# A minibinder interface with a SiaC family protein

The target is a SiaC family regulatory phosphoprotein domain-containing protein from Pseudogulbenkiania.

Target sequence: MAEAFGQPGPAPAAVIVLQQRHSTLAGFTTLPRDRPMLSPALPVARPDFYLAPGAATPEVDFRFHSGRLLLRGVSCPEDAAAFYDRLFRPLTPYLAGLDHGEVALTLALTRLDADSANQLLTLADLLNNAQAKGSRVHCHVFHDEDDARLQAFHRVLAHEFPGLLAAPLAQVA

Starting minibinder: MGYSPLTEEERKELEELIKKLENMTDEELENYPFGEIPEKIRYRLFYIRFFGPSSDFMSERLKNFMEIYFKAFLEAKQ

Backbone model:
């Protein structure tokens, strides 16, 4: 299901932390055996999602199991809506299923075209909505300080979603 | 629900502002009080300058002027 970008709604505020839900235990002998079904192949949530970088498309590394999402490199795809729809498909149900989870998005872009920027605003809005529902969600943006386009994008993103970009990176790790 | 950065009213205000700016001379643009534009609208102008559609939404002349203004804005914030 593709989502069209559009006008942003009101901006809520929140805090980012990575988290996986844990069960509290009273004693080891009354719980399921330590790792009978929790070995390396145990599905925890949704499968992680990865796209290798292309000539005009970023590396996408969505580690849903740990709440660490990454976009890195060049984003100038010929059809940005089609490219980012590939990201929204796994991302949307992951965010919808969060319950007091923790998610950190890292944007480390070196080039960004207009259509991609619009898609990234939609992505940020999805994260902002998850934050409004009670999850700890943050976005960290890295770019060349001398790149006016990326600087403008960063400033606009921070203004539109102040709760999303407010936390220091050291507190999120 | 999609991302909606401006209310209908704010979007209309932005469109009217862009049309107004497009009709100004260079001297009028240089003297326009950009600091009096509401902050939300002003940041959207920055966004459109760098990331607006490549079609004729904003002329190259206005784009060049907005980039100069944005760079001056960044320097003033230091």
């Amino acid at each position: 299901m593709a989502e069209a970008f559009g006008q942003p709604g009101p901006a809520p505020a929140a805090v980012i932390v990575l988290q996986q839900r844990h069960s509290t235990l009273a004693g080891f002998t009354t719980l399921p055996r330590d790792r009978p079904m929790l070995s390396p192949a145990l599905p925890v949530a949704r499968p992680d999602f990865y796209l290798a970088p292309g000539a005009a498309t970023p590396e996408v590394d969505f580690r849903f199991h740990s709440g660490r999402l990454l976009l890195r490199g060049v984003s100038c795809p010929e059809d940005a809506a089609a490219f980012y729809d590939r990201l929204f498909r796994p991302l949307t149900p992951y965010l919808a299923g969060l319950d007091h989870g923790e998610v950190a998005l890292t944007l480390a872009l070196t080039r960004l075209d207009a259509d991609s920027a619009n898609q990234l605003l939609t992505l940020a809005d999805l994260l902002n909505n998850a934050q409004a529902k009670g999850s700890r969600v943050h976005c960290h943006v890295f770019h060349d300080e001398d790149d006016a386009r990326l600087q403008a994008f960063h400033r606009v993103l921070a203004h539109e979603f102040p709760g999303l970009l407010a936390a220091p990176l050291a507190q999120v790790a | 629900m999609g991302y909606s950065p401006l209310t209908e009213e704010e979007r209309k205000e932005l469109e009217e502002l862009i049309k107004k700016l497009e009709n100004m001379t260079d001297e009028e643009l240089e003297n326009y009080p950009f600091g009096e534009i509401p902050e939300k609208i002003r940041y959207r102008l920055f966004y459109i300058r760098f990331f607006g559609p490549s079609s004729d939404f904003m002329s190259e002349r206005l784009k060049n002027f907005m980039e100069i203004y944005f760079k001056a804005f960044l320097e003033a914030k230091q």

All structures and effects described here come from computational prediction, and none has been confirmed by experiment.

## Phenylalanines of helices 3 and 4

The first step, F51Y, is expected to reduce affinity greatly. In the starting design, Phe51 of binder helix 3 lies against the target's Leu112, Ala114, Ala117, Arg149 and Phe153. Tyrosine keeps the ring and adds only a hydroxyl, yet the model finds no reliable placement for the binder. This largely nonpolar pocket probably lacks either room or a hydrogen-bonding partner for the extra group. The starting design remains the incumbent, the best design so far and the basis for the next step.

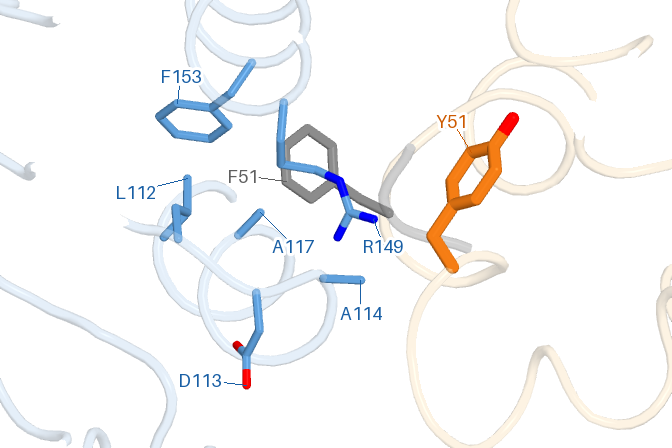
F51Y among target Leu112, Ala114, Ala117, Arg149 and Phe153, with the old side chain in gray, the new one in orange and target residues in blue. In every panel, a dashed line is a polar contact in that particular model; the text counts only contacts that most of the models share.

With F51D, predicted binding is also far weaker, and the binding mode is again uncertain. Aspartate might seem a suitable partner for the target's Arg149, but it is much shorter than phenylalanine and costly to strip of water. Both substitutions suggest that this pocket prefers a wholly nonpolar ring, and Phe51 stays.

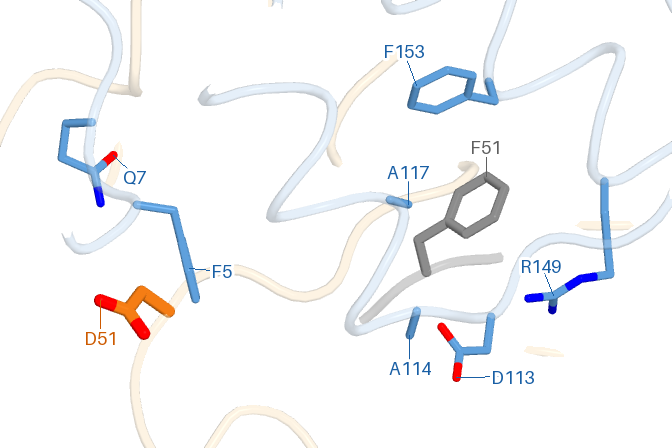
F51D, overlaid on the earlier pose, near target Ala114, Ala117, Arg149 and Phe153.

F70Q is expected to be a much weaker binder. Phe70, on binder helix 4, rests on the target's Gln151 and Ala152, whereas the glutamine variant has no dependable pose. A flexible, polar amide is presumably a poor replacement for a flat hydrocarbon face over an alanine methyl group. The mutation is dropped.

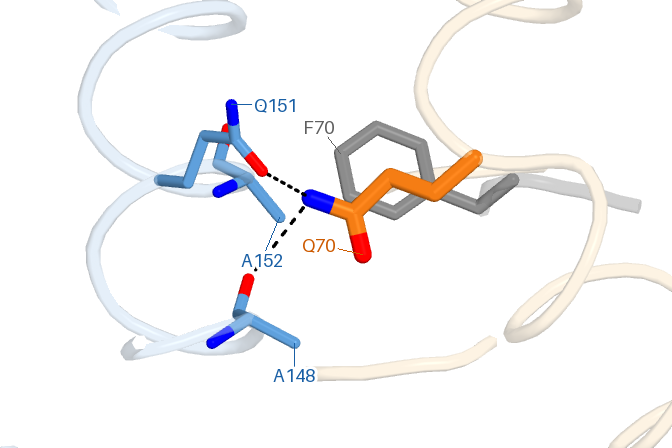
F70Q beside target Ala148, Gln151 and Ala152.

## The surface around target Arg155 and His159

K40E is expected to enhance affinity. Lys40 of binder helix 3 simply leans on the target's His159, while Glu40 forms a hydrogen bond with it. A carboxylate is a good acceptor for an imidazole NH, and that bond plausibly outweighs two apparent costs: Glu40 sits near the target's similarly charged Glu160, and the binder's Tyr3 loses its hydrogen bond to Glu160. The K40E variant becomes the incumbent.

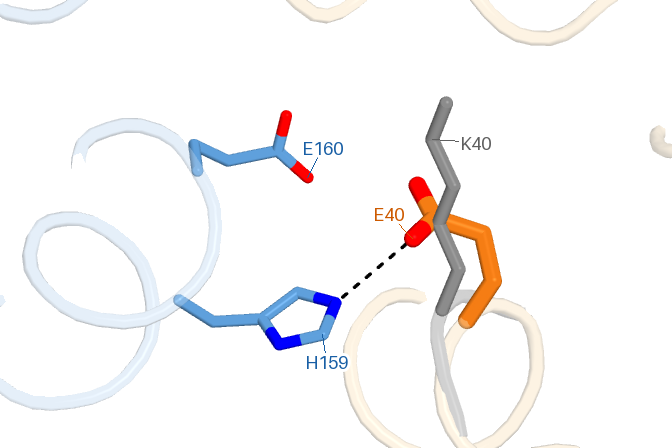
K40E with target His159 and Glu160.

For E39R+F70Y, predicted binding is much weaker, and neither mutation is kept. The binder's Glu39 normally touches target His159, and Phe70 covers target Gln151 and Ala152, but the double mutant cannot be positioned with confidence. Arginine reverses a charge beside the histidine, while tyrosine adds a hydroxyl to a ring at the interface. Either change could be responsible.

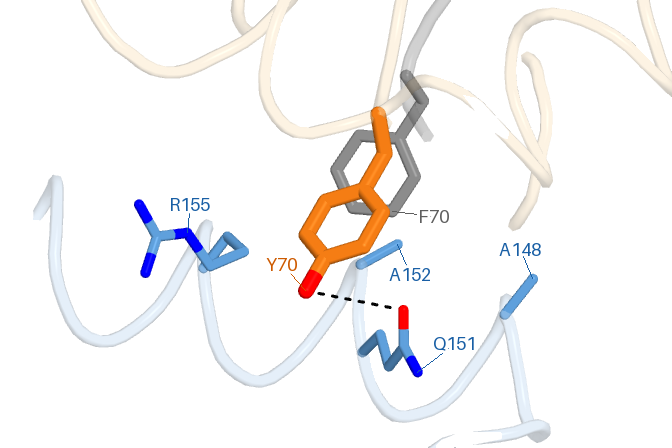
F70Y with target Ala148, Gln151, Ala152 and Arg155.

Y43H+L74M is expected to reduce affinity sharply. In the incumbent, Tyr43 of helix 3 spans the target's Arg155, Val156 and His159, and Leu74 of helix 4 meets target Gln151 and Arg155. Histidine offers a smaller, more polar ring, and methionine trades a compact branched side chain for a flexible one. Packing may loosen on both sides of Arg155, although the variant has no trustworthy pose in which to check. The pair is set aside.

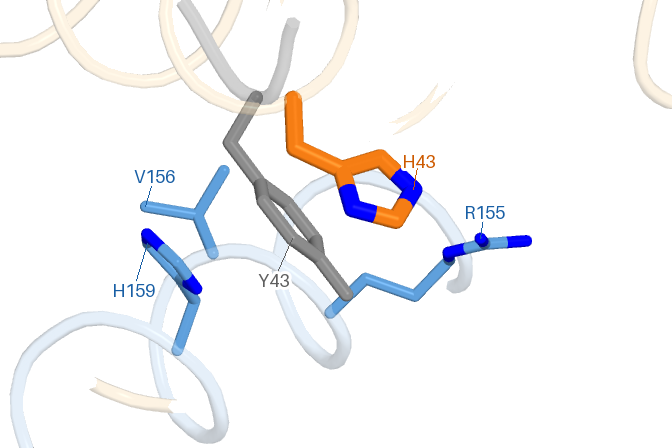
Y43H against target Arg155, Val156 and His159.

Y43A+Y47L likewise gives what is expected to be a far weaker binder, with no well-defined docking position. The binder's Tyr47 lies on target Ala117, Leu121 and Val156 and hydrogen-bonds to Asn118, including its backbone. Leucine cannot make those bonds, and alanine at position 43 gives up nearly all the side chain that covered target Arg155, Val156 and His159. Removing rings from successive helical turns probably leaves this face underfilled, though the cost cannot be divided between them. Both tyrosines remain.

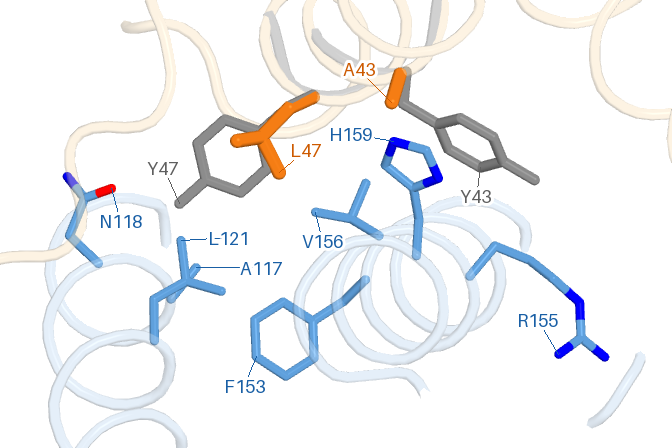
Y43A+Y47L, overlaid on the earlier pose, facing target Ala117, Asn118, Leu121, Arg155, Val156 and His159.

Predicted binding is weaker with R44N+L74F. The incumbent's Arg44, on helix 3, forms a salt bridge with target Glu160, whereas the short, neutral Asn44 makes no lasting contact. Phe74 still reaches target Arg155 but loses the contact that leucine had with Gln151.

The binder also shifts. Its Tyr3 gains hydrogen bonds to target Thr122 and Glu160, and its Pro5 meets Leu121, while Glu39 leaves His159 and Tyr43 leaves Arg155. The lost salt bridge and the bulkier residue at position 74 are both plausible causes of the decline, and the incumbent stands.

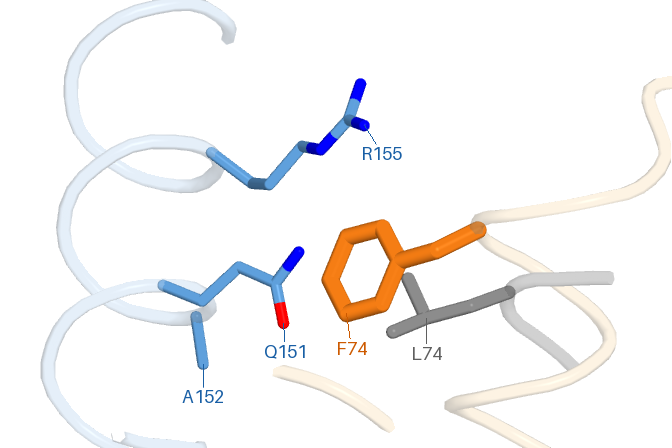
L74F near target Gln151, Ala152 and Arg155.

## From target Ala148 to Leu121

M66I+E67M, on binder helix 4, is expected to be a stronger binder than the incumbent. Position 66 has no persistent target contact as either methionine or isoleucine. Glu67 only grazes the target's Ala148, but Met67 settles against it as the pose adjusts. An uncharged, hydrophobic side chain suits an alanine surface better than a carboxylate does, which may explain the gain, although Ile66 could also contribute through the binder's internal packing. Both mutations join K40E in the incumbent.

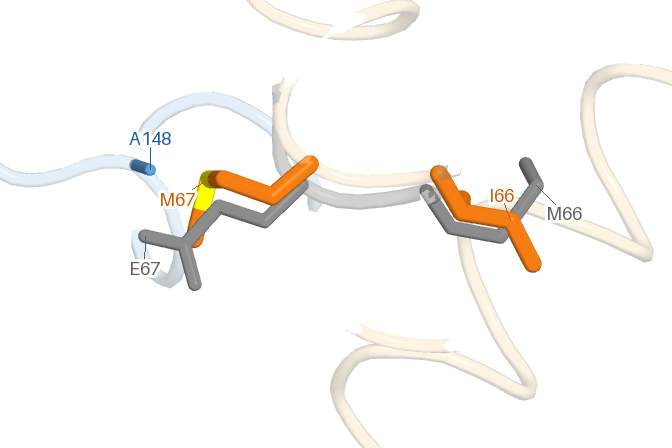
M66I+E67M by target Ala148, with the old binder overlaid on the new pose.

F50Q is expected to reduce affinity substantially. Phe50 of binder helix 3 covers the target's Ala148, Arg149 and Ala152, and its backbone hydrogen-bonds to Arg149. Glutamine could in principle keep a backbone bond, yet no convincing pose emerges. The loss therefore probably comes from the side chain, where a flexible amide replaces a rigid, flat ring. Phe50 is retained.

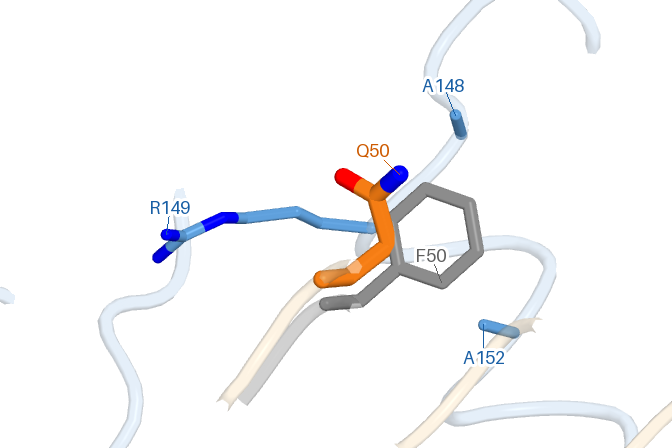
F50Q with target Ala148, Arg149 and Ala152.

With Y3F+Y47K, predicted binding is far weaker and the placement of the binder is unresolved. The incumbent's Tyr3, in the N-terminal loop, contacts target Ala13, Leu121, Glu160 and Phe161, and phenylalanine removes only its hydroxyl. Lysine at position 47 is the more drastic change, putting a charge where a ring lay on target Ala117, Leu121 and Val156. That makes it the likelier culprit, but the step does not isolate it. Neither mutation goes forward.

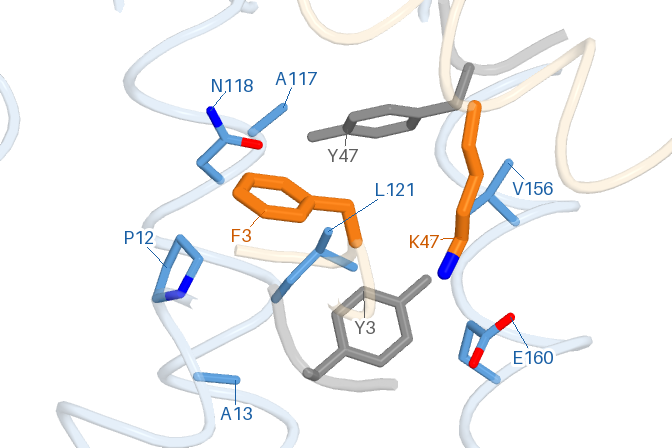
Y3F+Y47K, overlaid on the earlier pose, near target Ala13, Ala117, Asn118, Leu121, Val156 and Glu160.

Y47Q+F51G is expected to be a much weaker binder and is also discarded. Glutamine could in principle replace the hydrogen bonds from Tyr47 to target Asn118, but it offers little nonpolar surface. Glycine vacates the pocket that Phe51 fills between target Leu112 and Phe153, and it tends to destabilize helices. The absence of a credible pose is consistent with a need for large hydrophobic side chains along this stretch.

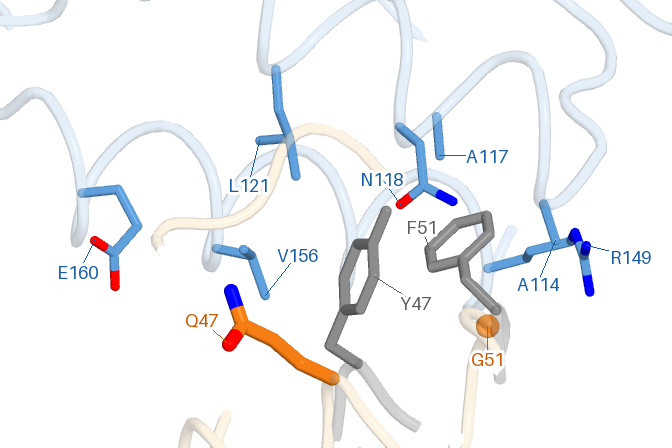
Y47Q+F51G, overlaid on the earlier pose, opposite target Ala114, Ala117, Asn118, Leu121, Arg149 and Val156.

F50H leaves predicted binding essentially unchanged. His50 keeps the contact with target Ala152, but loses the packing on Ala148 and Arg149 and the backbone hydrogen bond. The binder moves, so that its Tyr3 engages target Thr122 and Asp125 and its Glu40 no longer crowds Glu160, while Glu39 slips off His159 and Tyr43 off Arg155. These gains and losses may roughly cancel. The contrast with glutamine suggests that a flat ring matters more at position 50 than strict hydrophobicity. With no clear advantage for histidine, the incumbent keeps Phe50.

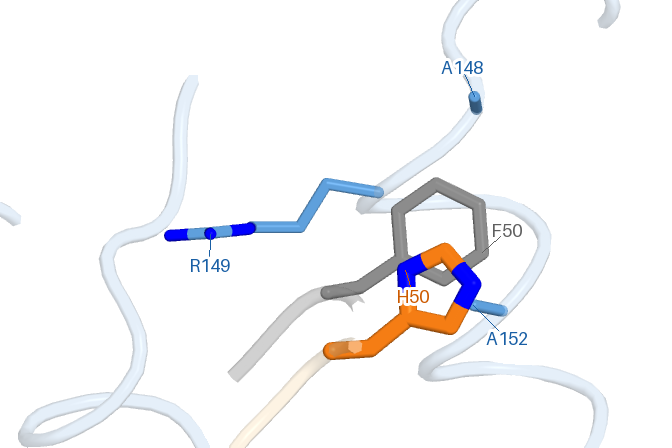
F50H beside target Ala148, Arg149 and Ala152.

## Helix 4 and the binder's loops

P53A+F70W is expected to reduce affinity greatly. Binder position 53, in the loop after helix 3, makes no regular target contact before or after the change. Phe70 in the incumbent touches target Ala148, Gln151 and Ala152, whereas Trp70 gives up Ala148 and reaches Arg155. The pose shifts, and the binder's Tyr3 exchanges target Glu160 for Asp125. The larger ring may displace the binder, or the loop may lose rigidity without its proline, but the contacts alone do not explain so large a decline. The incumbent is unchanged.

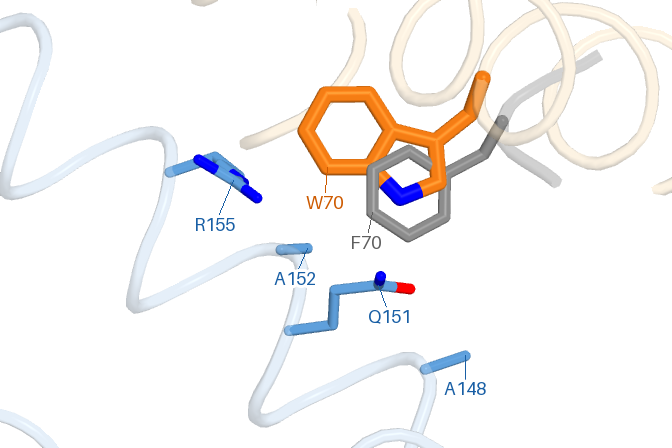
F70W with target Ala148, Gln151, Ala152 and Arg155.

Predicted binding is much weaker for S4V+L74H, so this pair is not adopted either. In the binder's N-terminal loop, Ser4 has no stable target contact, and Val4 merely brushes target Leu121 and Glu160. His74 forms hydrogen bonds to target Gln151 and Arg155, where leucine simply packed against both. However, the binder moves and its Tyr3 loses contact with target Glu160 and Phe161. New hydrogen bonds need not repay the cost of removing polar groups from water or disturbing packing elsewhere, though either mutation could lie behind this result.

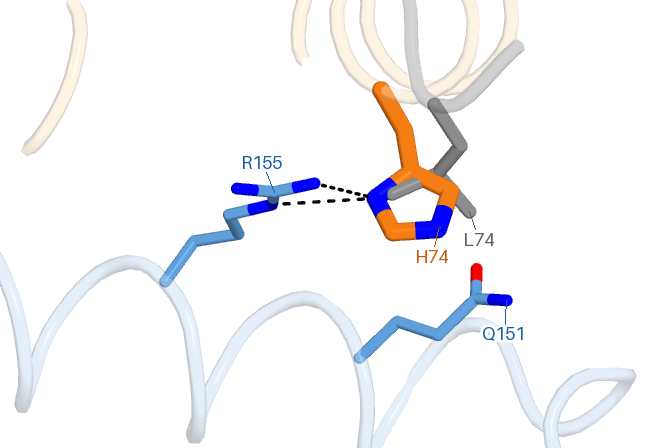
L74H with target Gln151 and Arg155.

## The middle of the binding face

S4K+Y47W is expected to enhance affinity. Trp47 gives up the tyrosine's hydrogen bonds to target Asn118 and packs against that residue instead. It keeps the contacts with target Ala117, Leu121 and Val156 and also reaches Phe153. Lys4 makes only a glancing contact with target Glu160, although their charges are complementary. As the pose adjusts, the binder's Tyr3 gains target Val156 and loses Phe161.

Broader coverage of a hydrophobic patch by the indole ring is an attractive explanation, and it fits the poor predictions for variants carrying leucine, lysine or glutamine here. A contribution from Lys4 cannot be excluded, and both mutations enter the incumbent.

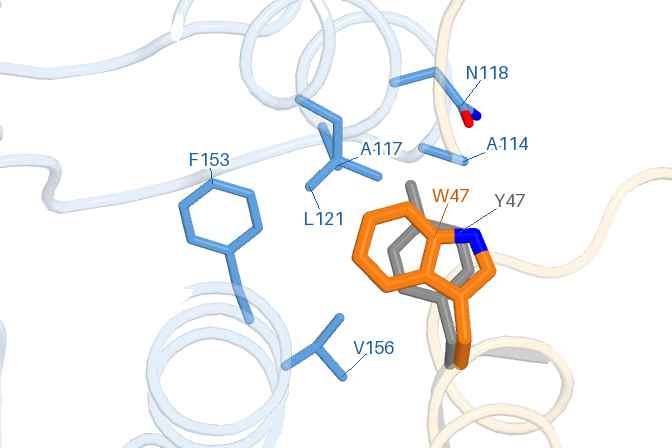
Y47W against target Ala117, Asn118, Leu121, Phe153 and Val156.

F50G is expected to be a far weaker binder, and the model cannot settle on a pose for it. Glycine removes the whole side chain that covers target Ala148, Arg149 and Ala152, and may also loosen binder helix 3. Together with the glutamine and histidine variants, it points to a need for a ring at this position. Phe50 stays.

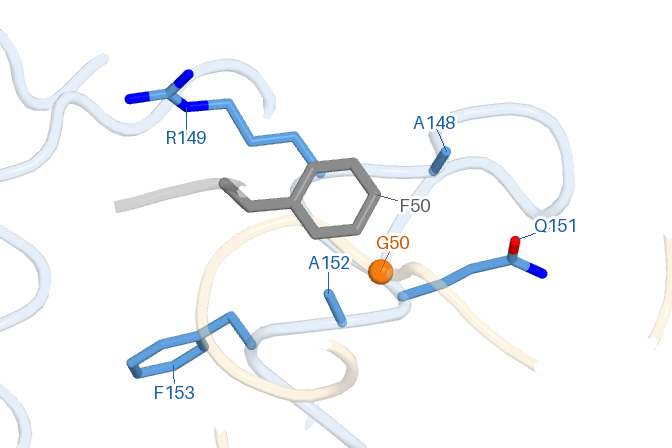
F50G, overlaid on the earlier pose, near target Ala148, Arg149 and Ala152.

## The complete interface

The best design carries S4K+K40E+Y47W+M66I+E67M. Its predicted binding is far stronger than that of the starting design, and its interface is modelled with confidence.

Final minibinder: MGYKPLTEEERKELEELIKKLENMTDEELENYPFGEIPEEIRYRLFWIRFFGPSSDFMSERLKNFIMIYFKAFLEAKQ

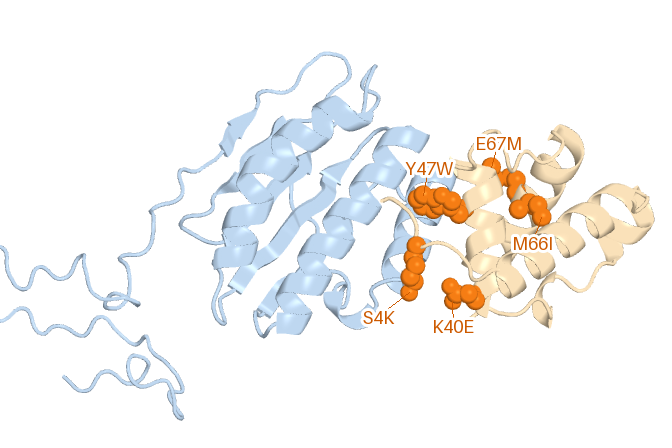
The final complex, with the target in pale blue, the binder in pale orange and side chains that differ from the start as orange spheres.

The predictions favor a row of aromatic side chains on binder helix 3. Phenylalanine suits position 51, in the pocket bounded by target Leu112, Ala114, Ala117, Arg149 and Phe153. Position 50 needs a ring over target Ala152, with phenylalanine and histidine performing similarly. Tryptophan at 47 covers the patch around target Leu121, Phe153 and Val156, and tyrosine at 43 spans Arg155, Val156 and His159, although neither position was varied alone.

Around this core, the predictions favor a glutamate at binder position 40 that can hydrogen-bond to target His159. On helix 4, the preferred design has nonpolar side chains, with Met67 on target Ala148, Phe70 over Ala148, Gln151 and Ala152, and Leu74 against Gln151 and Arg155. The binder's N-terminal loop completes the interface, with Tyr3 on target Leu121, Val156 and Glu160 and the Gly2 backbone bonded to Thr122.

The clearest changes to avoid are a hydroxyl or carboxylate at position 51, loss of the ring at 50, and glutamine at 70. Evidence from paired mutations also argues for caution in shrinking residues 43 and 47, enlarging 70, replacing Leu74 or removing Arg44. Overall, the modelled target favors well-fitted hydrophobic rings at the center of the site, with charged groups kept to its rim.